Student: The target is a TOBE domain-containing protein from Gammaproteobacteria, with this sequence: MPQISARNQFLGRVTGLNLGPINAEVSVDIGGGDRMTALITRGSVENLGLQEGSEVQALVKASSVIIVAGEPKLKLSARNQLRGTVADCRKGAVNGEITLQLAGGKTVTATITNASIDALALKEGDPAVAVIKSSSVILGVAL

The starting nanobody, numbered sequentially and not by an antibody scheme, is: EVQLVESGGGLVQAGGSLRLSCVASGITLAGKILAWYRQPPGNERDWVATIIRDKTAYADSVKGRFTVSRDNAKNTLYLQMNSLEPEDTATYYCWDETNNIWGQGTLVTVSS

Computed backbone of the complex, before any changes:
Amino acid sequence: MPQISARNQFLGRVTGLNLGPINAEVSVDIGGGDRMTALITRGSVENLGLQEGSEVQALVKASSVIIVAGEPKLKLSARNQLRGTVADCRKGAVNGEITLQLAGGKTVTATITNASIDALALKEGDPAVAVIKSSSVILGVAL
Amino acid sequence: EVQLVESGGGLVQAGGSLRLSCVASGITLAGKILAWYRQPPGNERDWVATIIRDKTAYADSVKGRFTVSRDNAKNTLYLQMNSLEPEDTATYYCWDETNNIWGQGTLVTVSS
């Protein structure tokens, strides 16, 4: 039963925790050779009971996904750079969607303006990278 | 009740063909990102194919042999499997990726 509006939901397993004084970086294996990093508070690590091997759902809003056509021409501070190919690209009334197919079979959907879709000039089959800040990744565990 | 139910699996000789069906109830498949995965005996679930509206993508191991399609009027996702090989033996699952709902699977066994 769907209950969460985030367009990107990745089942994964925690592979590492890098604990700071206030925050933690949580590394998650989402399969297919893809990994994600979430930056969350230490309190959240404790409240969710996270440790290596924990099963988690990584949630990312489509509007928090930046699309880079082809290969990035900049080194990016965003910890998550998921490489794929354009599986679908469509405009809506004002905003459209780009969906990338990842090598492991999962997809990543971004909501961007129609103007950005035109500017990127992406076609289905073209390579692209989904760029996601680690602080934009929400982790959940099953109750 | 929301369900995806696969059917059409069975025993087939190498070189043969099967068509799998995945019928949805409680949800509509139109507009959804849909996929087939397979789990070979003793192995992890591997991606097979994805369909988004009228666009399709395939794992390299099945390109040219498998075709994914959907019939929105019948609320059904299909996987046409041709030129089957023993390595295609697996339990096949349909997945509504948009809603994160899996079917229960249908077993395909390919004998040499």
């Amino acid at each position: 039963m769907p209950q969460i509006s985030a367009r990107n939901q990745f089942l994964g397993r925690v592979t590492g925790l890098n604990l700071g004084p206030i925050n933690a970086e949580v590394s998650v294996d989402i399969g297919g050779g893809d990994r994600m990093t979430a930056l969350i508070t230490r309190g959240s690590v404790e409240n969710l009971g996270l440790q290596e091997g924990s099963e988690v759902q990584a949630l990312v809003k489509a509007s928090s996904v930046i699309i880079v056509a082809g290969e990035p021409k900049l080194k990016l501070s965003a910890r998550n750079q998921l490489r794929g190919t354009v599986a679908d690209c469509r405009k809506g009334a004002v905003n459209g969607e780009i969906t990338l197919q990842l090598a492991g079979g999962k997809t990543v959907t971004a909501t961007i303006t129609n103007a950005s879709i035109d500017a990127l000039a992406l076609k289905e089959g073209d390579p692209a990278v989904a760029v996601i800040k680690s602080s934009s990744v929400i982790l959940g565990v099953a109750l | 009740e929301v369900q995806l139910v696969e059917s059409g699996g069975g025993l087939v000789q190498a070189g043969g063909s099967l068509r799998l069906s995945c019928v949805a109830s409680g949800i509509t498949l139109a507009g959804k990102i849909l996929a087939w995965y397979r789990q070979p005996p003793g192995n992890e679930r591997d991606w097979v194919a994805t369909i988004i509206r009228d666009k399709t993508a395939y794992a390299d191991s099945v390109k040219g042999r498998f075709t994914v399609s959907r019939d929105n009027a019948k609320n059904t996702l299909y996987l046409q499997m041709n030129s089957l090989e023993p390595e295609d033996t697996a339990t096949y699952y349909c997945w509504d990726e948009t809603n994160n709902i899996w079917g229960q699977g249908t077993l395909v066994t390919v004998s040499s």

All structures and outcomes here are computed predictions, unconfirmed by experiment.

What does p.Ile52Val do in the binder's CDR2?

Tutor: Ile52 rests against target Asp88 and Thr99. With valine the candidate ranks lower, and its position on the target is uncertain. The shorter side chain may lose useful packing in this setting.

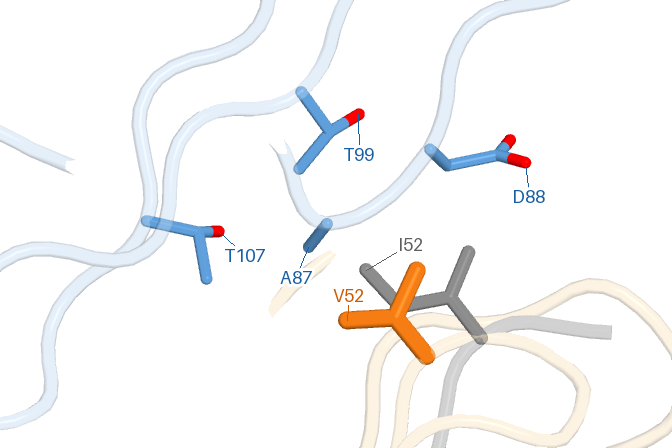
The p.Ile52Val substitution, old side chain gray and new one orange, with target Ala87, Asp88 and Thr99 in blue. Here and below, any dashes link polar atoms that lie close in one sampled model; the description keeps to bonds found in a majority of the models.

Student: What about p.Glu97Val+p.Asn99Ser in CDR3?

Tutor: Glu97 hydrogen-bonds to the backbone and side chain of target Thr107, while Asn99 touches target Pro2. Predicted binding is much weaker, with no reliable pose. Valine's side chain cannot make those bonds, a plausible cause, though the two substitutions are not separated.

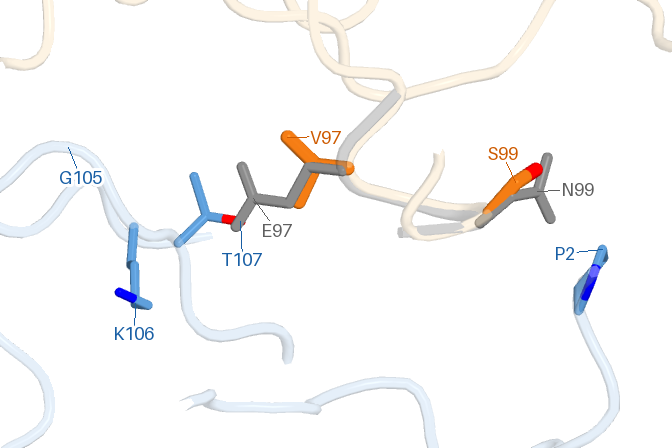
The p.Glu97Val+p.Asn99Ser pair, overlaid on the earlier pose near target Pro2 and Thr107.

Student: And p.Arg53Ser+p.Asn99Tyr?

Tutor: Arg53 in CDR2 forms a salt bridge with target Asp88 and lies against the like-charged target Arg90. Asn99 meets target Pro2. The calculation strongly disfavors this pair and cannot place it confidently. Losing the salt bridge could be responsible, as could the bulky tyrosine.

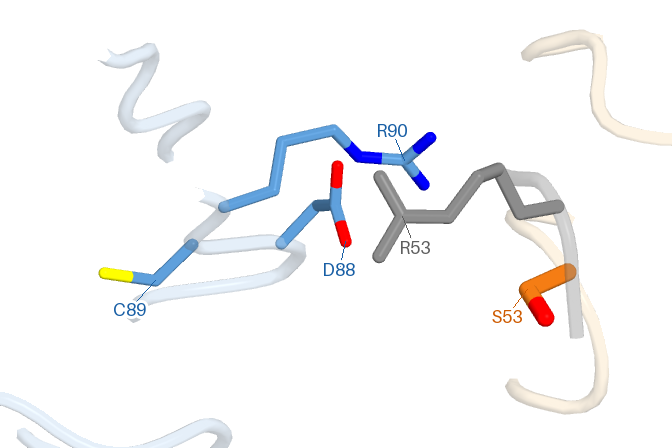
The p.Arg53Ser substitution beside target Asp88 and Arg90.

Student: How does p.Thr50Val+p.Asn100Asp fare?

Tutor: Thr50 in CDR2 grazes target Gln101 and Gly105, and Asn100 in CDR3 just reaches target Gln9 and Gln57. The candidate comes out far behind in the prediction, without a dependable pose. Such light contacts explain little, although removing a hydroxyl or adding a negative charge might matter.

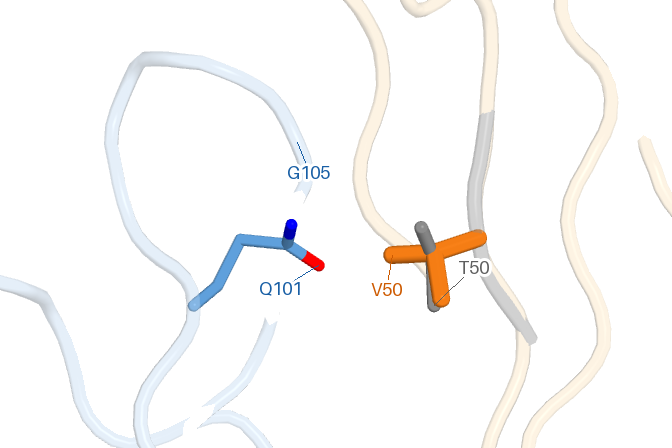
The p.Thr50Val substitution, overlaid on the earlier pose near target Gln101 and Gly105.

Student: What happens with p.Ile52Leu?

Tutor: This again replaces the isoleucine lying on target Asp88 and Thr99. It gives a poorer predicted binder whose placement is unclear. Leucine is the same size but branches differently, so shape probably counts here.

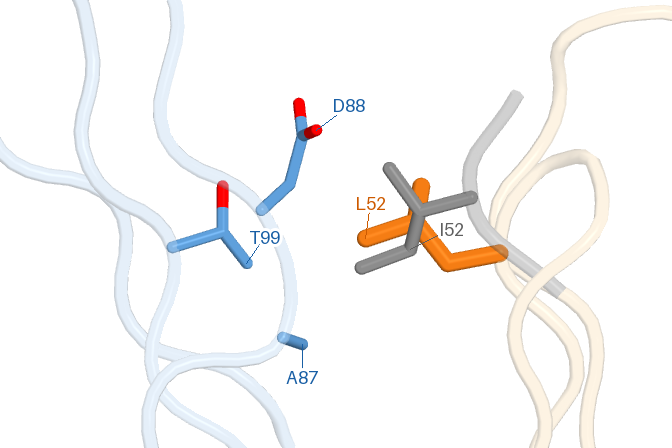
The p.Ile52Leu substitution with target Ala87, Asp88 and Thr99.

Student: And p.Ile33Tyr, in CDR1?

Tutor: Ile33 lightly brushes target Thr99, Thr107 and Thr109. Tyrosine ranks far lower, so the starting sequence remains the working design. No clear binding arrangement emerges, perhaps because the ring lacks room against these target strands.

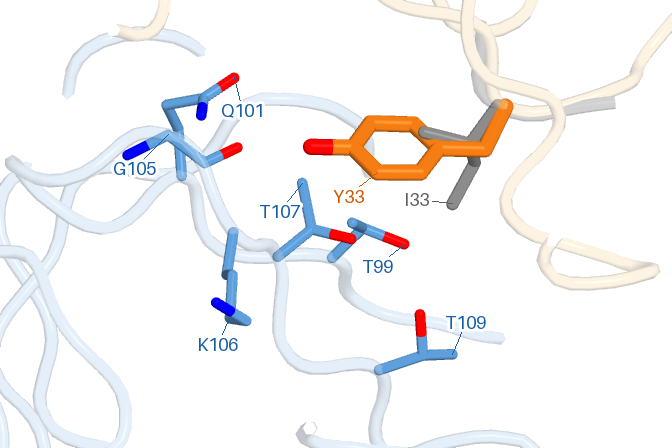
The p.Ile33Tyr substitution, overlaid on the earlier pose near target Thr99, Thr107 and Thr109.

Student: What does p.Lys55His do?

Tutor: Lys55 in CDR2 lies against target Glu124 and forms a salt bridge with it. Histidine ranks higher and enters the working design. It contacts target Ala87, Gln101 and Glu124, hydrogen-bonding to the glutamine and glutamate. Binder Thr50 also takes over from framework Trp47 in packing against target Gln101. A compact polar ring may suit this patch better than a flexible charged chain, since it offers both a flat surface and hydrogen bonds.

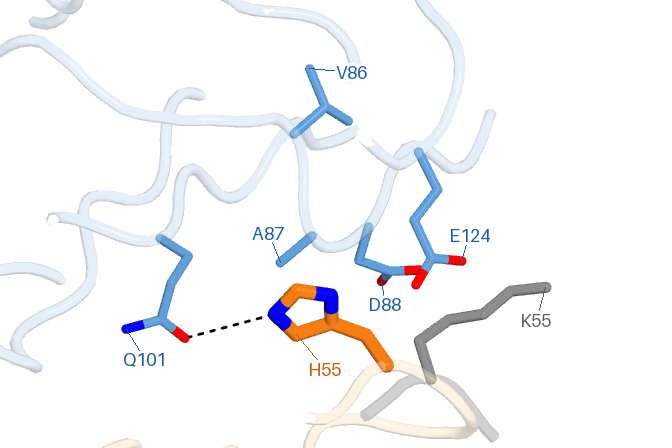
The p.Lys55His substitution among target Ala87, Gln101 and Glu124.

Student: With His55 present, what about p.Ile52Val?

Tutor: Ile52 now touches target Ala87 as well as Asp88 and Thr99. Predicted binding is essentially unchanged, so isoleucine stays. Valine keeps only the Ala87 contact, and binder His55 loses its hydrogen bond to target Gln101. However, binder Thr50 gains one to the backbone of target Gly105, and binder Asn99 settles against target Pro2. These shifts may cancel out. The same substitution was disfavored earlier, so its effect appears to depend on its neighbors.

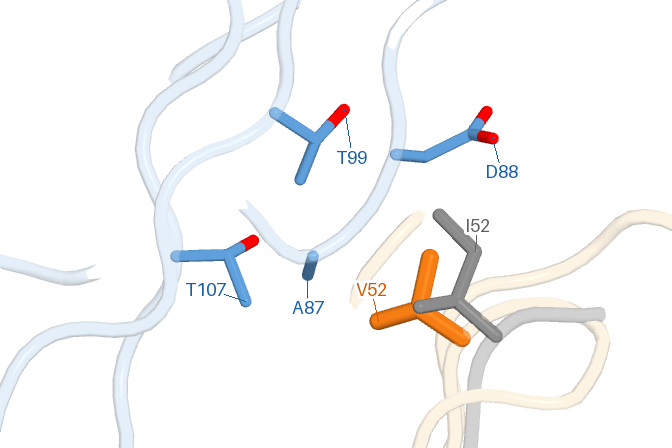
The p.Ile52Val substitution near target Ala87, Asp88 and Thr99.

Student: And p.Arg53Gly?

Tutor: Arg53 still pairs with target Asp88 and leans on target Arg90. Glycine makes a much poorer predicted binder, with no trustworthy pose. It removes the salt bridge and the packing, and may also loosen the loop.

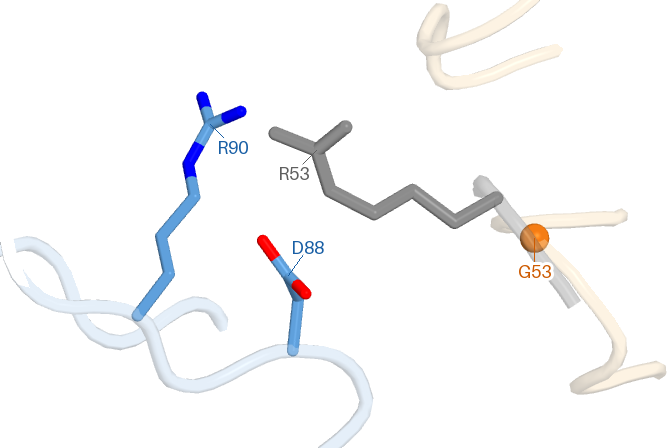
The p.Arg53Gly substitution facing target Asp88 and Arg90.

Student: How about p.Thr50Tyr?

Tutor: Thr50 sits against target Gln101. Tyrosine is heavily disfavored by the calculation, which leaves its placement unresolved. A large ring probably crowds a spot that accommodates threonine.

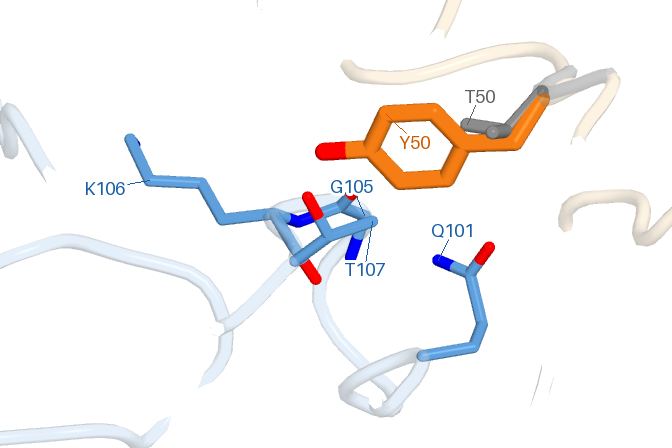
The p.Thr50Tyr substitution, overlaid on the earlier pose near target Gln101 and Gly105.

Student: What comes of p.Ile52Val+p.Asp54Thr?

Tutor: Ile52 contacts target Ala87, Asp88 and Thr99, while its CDR2 neighbor Asp54 only skims target Glu124. The pair comes out ahead in the prediction, and both substitutions join the working design. Val52 touches target Ala87 and Thr99, and Thr54 remains at the fringe. As with valine alone, binder Thr50 bonds to target Gly105, binder Asn99 meets target Pro2, and binder His55 loses its bond to target Gln101.

Because valine alone made no difference in this background, Thr54 seems to contribute, by itself or together with it. The contacts do not show why, but removing a negative charge near target Glu124 could ease repulsion.

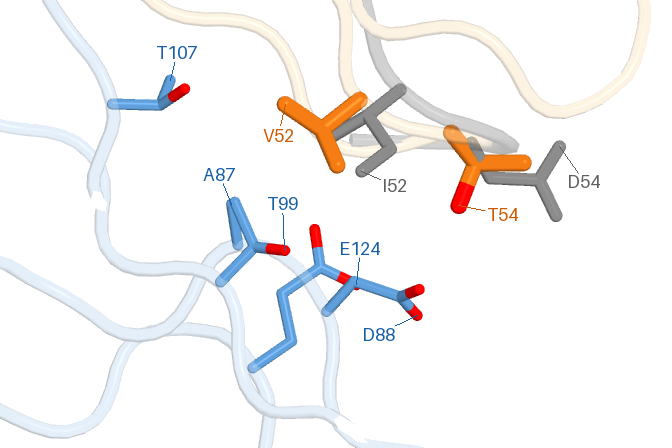
The p.Ile52Val+p.Asp54Thr pair with target Ala87, Thr99 and Glu124.

Student: What does p.Asn100Phe change?

Tutor: Asn100 makes only glancing contact with target Gln9 and Gln57. The candidate ranks about level with the working design and is not kept. Phenylalanine lies against both glutamines, but binder Trp95 loses contact with target Lys106, so the added packing seems to bring no net gain.

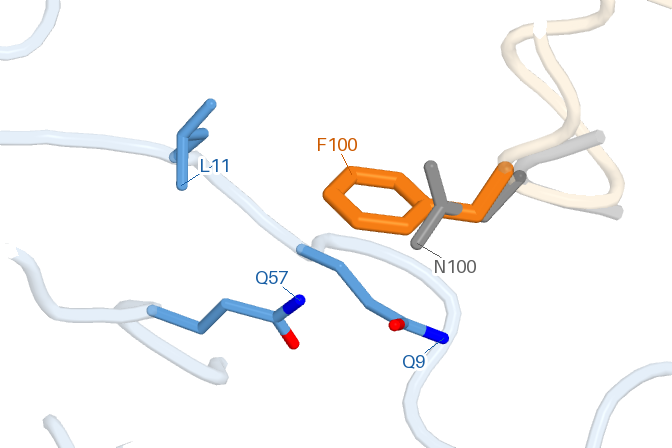
The p.Asn100Phe substitution beside target Gln9, Leu11 and Gln57.

Student: And p.Thr54Arg+p.Glu97Arg?

Tutor: Thr54 grazes target Glu124, and Glu97 both packs against and hydrogen-bonds to target Thr107. Predicted binding is far weaker. Arg54 still hardly reaches the glutamate. Arg97 bonds to target Thr107 and the backbone of target Arg7, but without the former packing. Binder Thr50 and Trp95 also lose their packing against target Gln101 and Lys106, respectively. The long, positive side chains may disturb the fit despite those hydrogen bonds, though neither can be blamed alone.

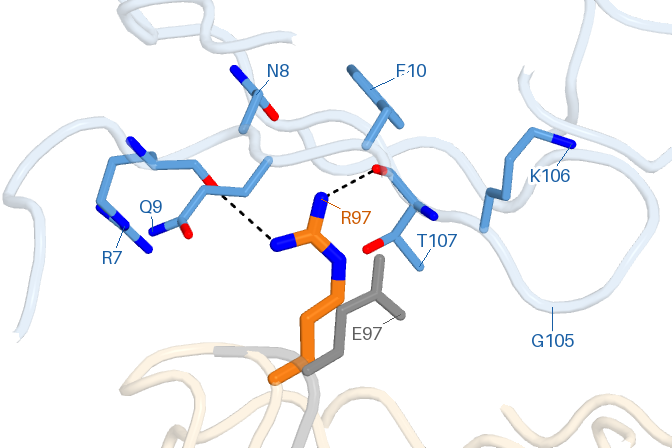
The p.Glu97Arg substitution near target Arg7, Lys106 and Thr107.

Student: What about p.Glu97Pro?

Tutor: This replaces only the glutamate bonded to target Thr107. The candidate ranks much lower and has no convincing pose. Proline cannot reproduce those side-chain hydrogen bonds, and its rigid ring may reshape CDR3.

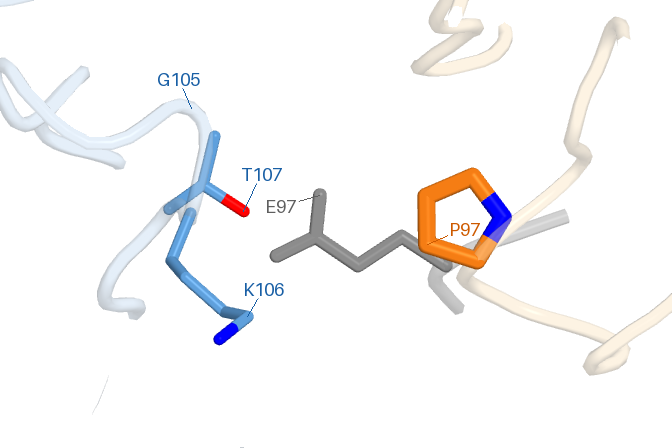
The p.Glu97Pro substitution with target Gly105, Lys106 and Thr107.

Student: How does p.Arg53Met compare with the working design?

Tutor: Arg53 supplies the salt bridge to target Asp88 and the contact with target Arg90. Methionine comes out behind in the prediction. It touches that aspartate without a charge pair, and binder Ile101 replaces Asn99 against target Pro2. Taken with the larger setback for glycine, this suggests that both length and positive charge help.

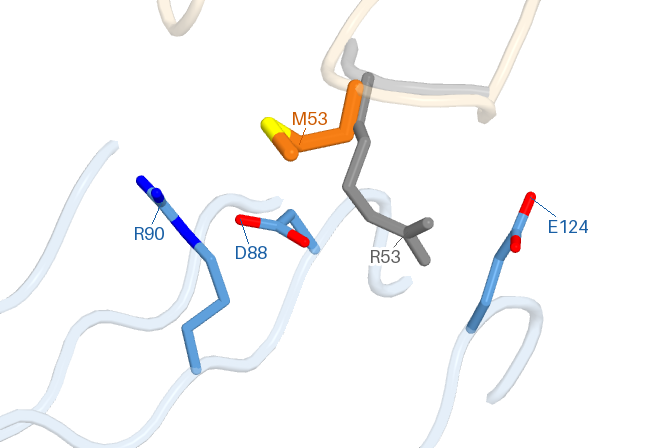
The p.Arg53Met substitution near target Asp88, Arg90 and Glu124.

Student: And p.His55Gln?

Tutor: His55 rests on target Ala87 and Glu124, with a hydrogen bond to the latter. Glutamine gives a far poorer predicted binder that cannot be placed reliably. Since glutamine and lysine can both donate hydrogen bonds, histidine's advantage probably involves its ring shape.

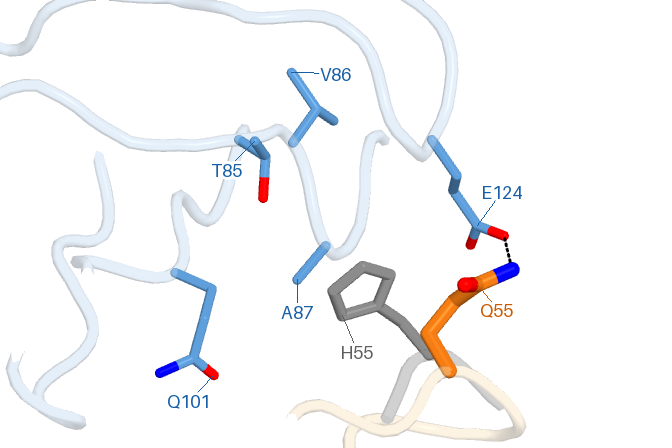
The p.His55Gln substitution among target Ala87, Gln101 and Glu124.

Student: What happens with p.Asn100Gln?

Tutor: Asn100 scarcely reaches target Gln9 and Gln57. Glutamine is favored by the calculation and becomes part of the working design. It packs against target Gln9 and hydrogen-bonds to target Gln57, although binder Trp95 loses contact with target Lys106. The extra methylene probably brings the amide within reach of a bond that phenylalanine cannot form.

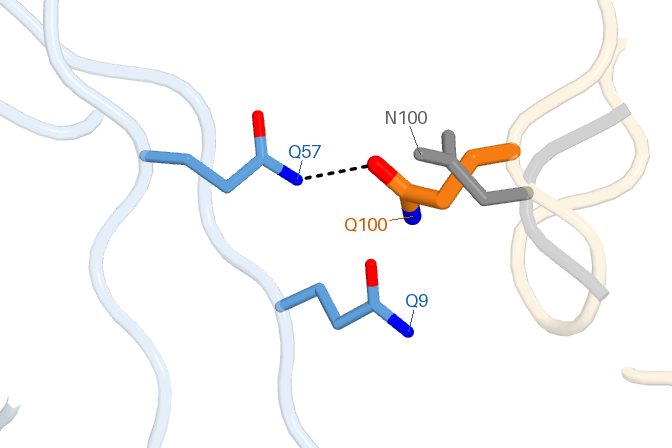
The p.Asn100Gln substitution beside target Gln9 and Gln57.

Student: And p.Ala57Tyr+p.Gln100Pro?

Tutor: Binder Ala57 in CDR2 touches target Gln101, and binder Gln100 engages target Gln9 and Gln57. This candidate ranks far lower, lacks a reliable pose and is dropped. Tyrosine may crowd the interface, while proline removes the amide and constrains the loop. Their shares of the loss are unknown.

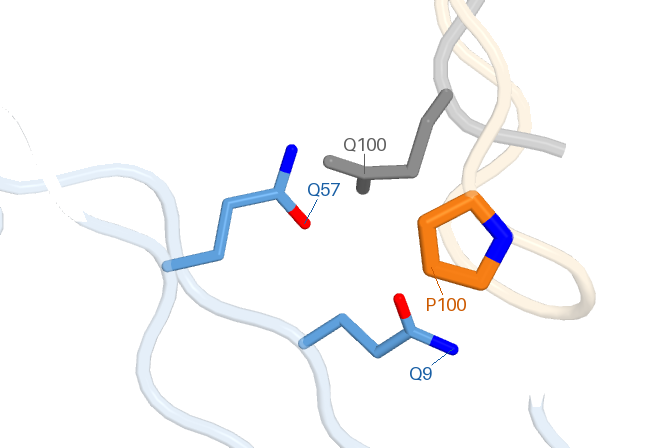
The p.Gln100Pro substitution with target Gln9 and Gln57.

Student: Which design ranks highest overall?

Tutor: The one carrying p.Ile52Val+p.Asp54Thr+p.Lys55His+p.Asn100Gln. Its predicted binding is much stronger than the starting design's, and its interface is modelled with moderate confidence. Its sequence is: EVQLVESGGGLVQAGGSLRLSCVASGITLAGKILAWYRQPPGNERDWVATIVRTHTAYADSVKGRFTVSRDNAKNTLYLQMNSLEPEDTATYYCWDETNQIWGQGTLVTVSS

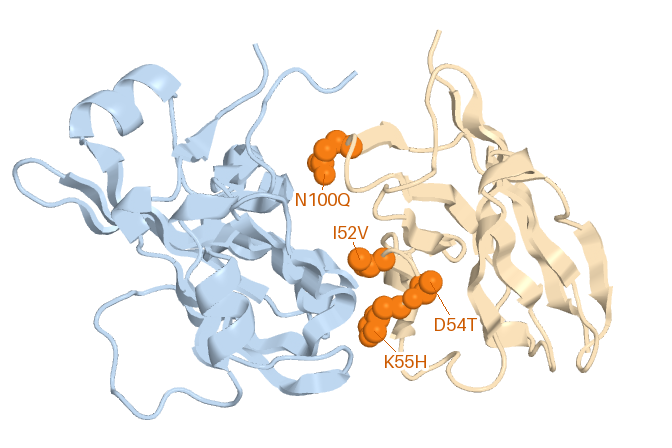
The whole final complex, with the target pale blue, the binder pale orange and side chains that differ from the start as orange spheres.

Student: So what does this target want from a binder?

Tutor: The predictions favor a close fit of CDR2 and CDR3 against its strands and nearby loops. In CDR2, that means a long, positive Arg53 to pair with target Asp88, and the His55 ring against target Ala87 and Glu124. Small residues complete the fit: Thr50 bonds to the backbone of target Gly105, and Ala57 touches target Gln101. Val52, against target Ala87, is favored alongside His55 and an uncharged Thr54.

In CDR3, the predictions favor Glu97 for its hydrogen bonds and packing at target Thr107, and an amide at binder position 100 long enough to reach target Gln57.

On the binder, they disfavor tyrosine at 33 or 50, leucine at 52, glutamine at 55, proline at 97 and losing the arginine at 53. Added contacts alone do not assure stronger predicted binding, because a gain at one position can come with a loss at another.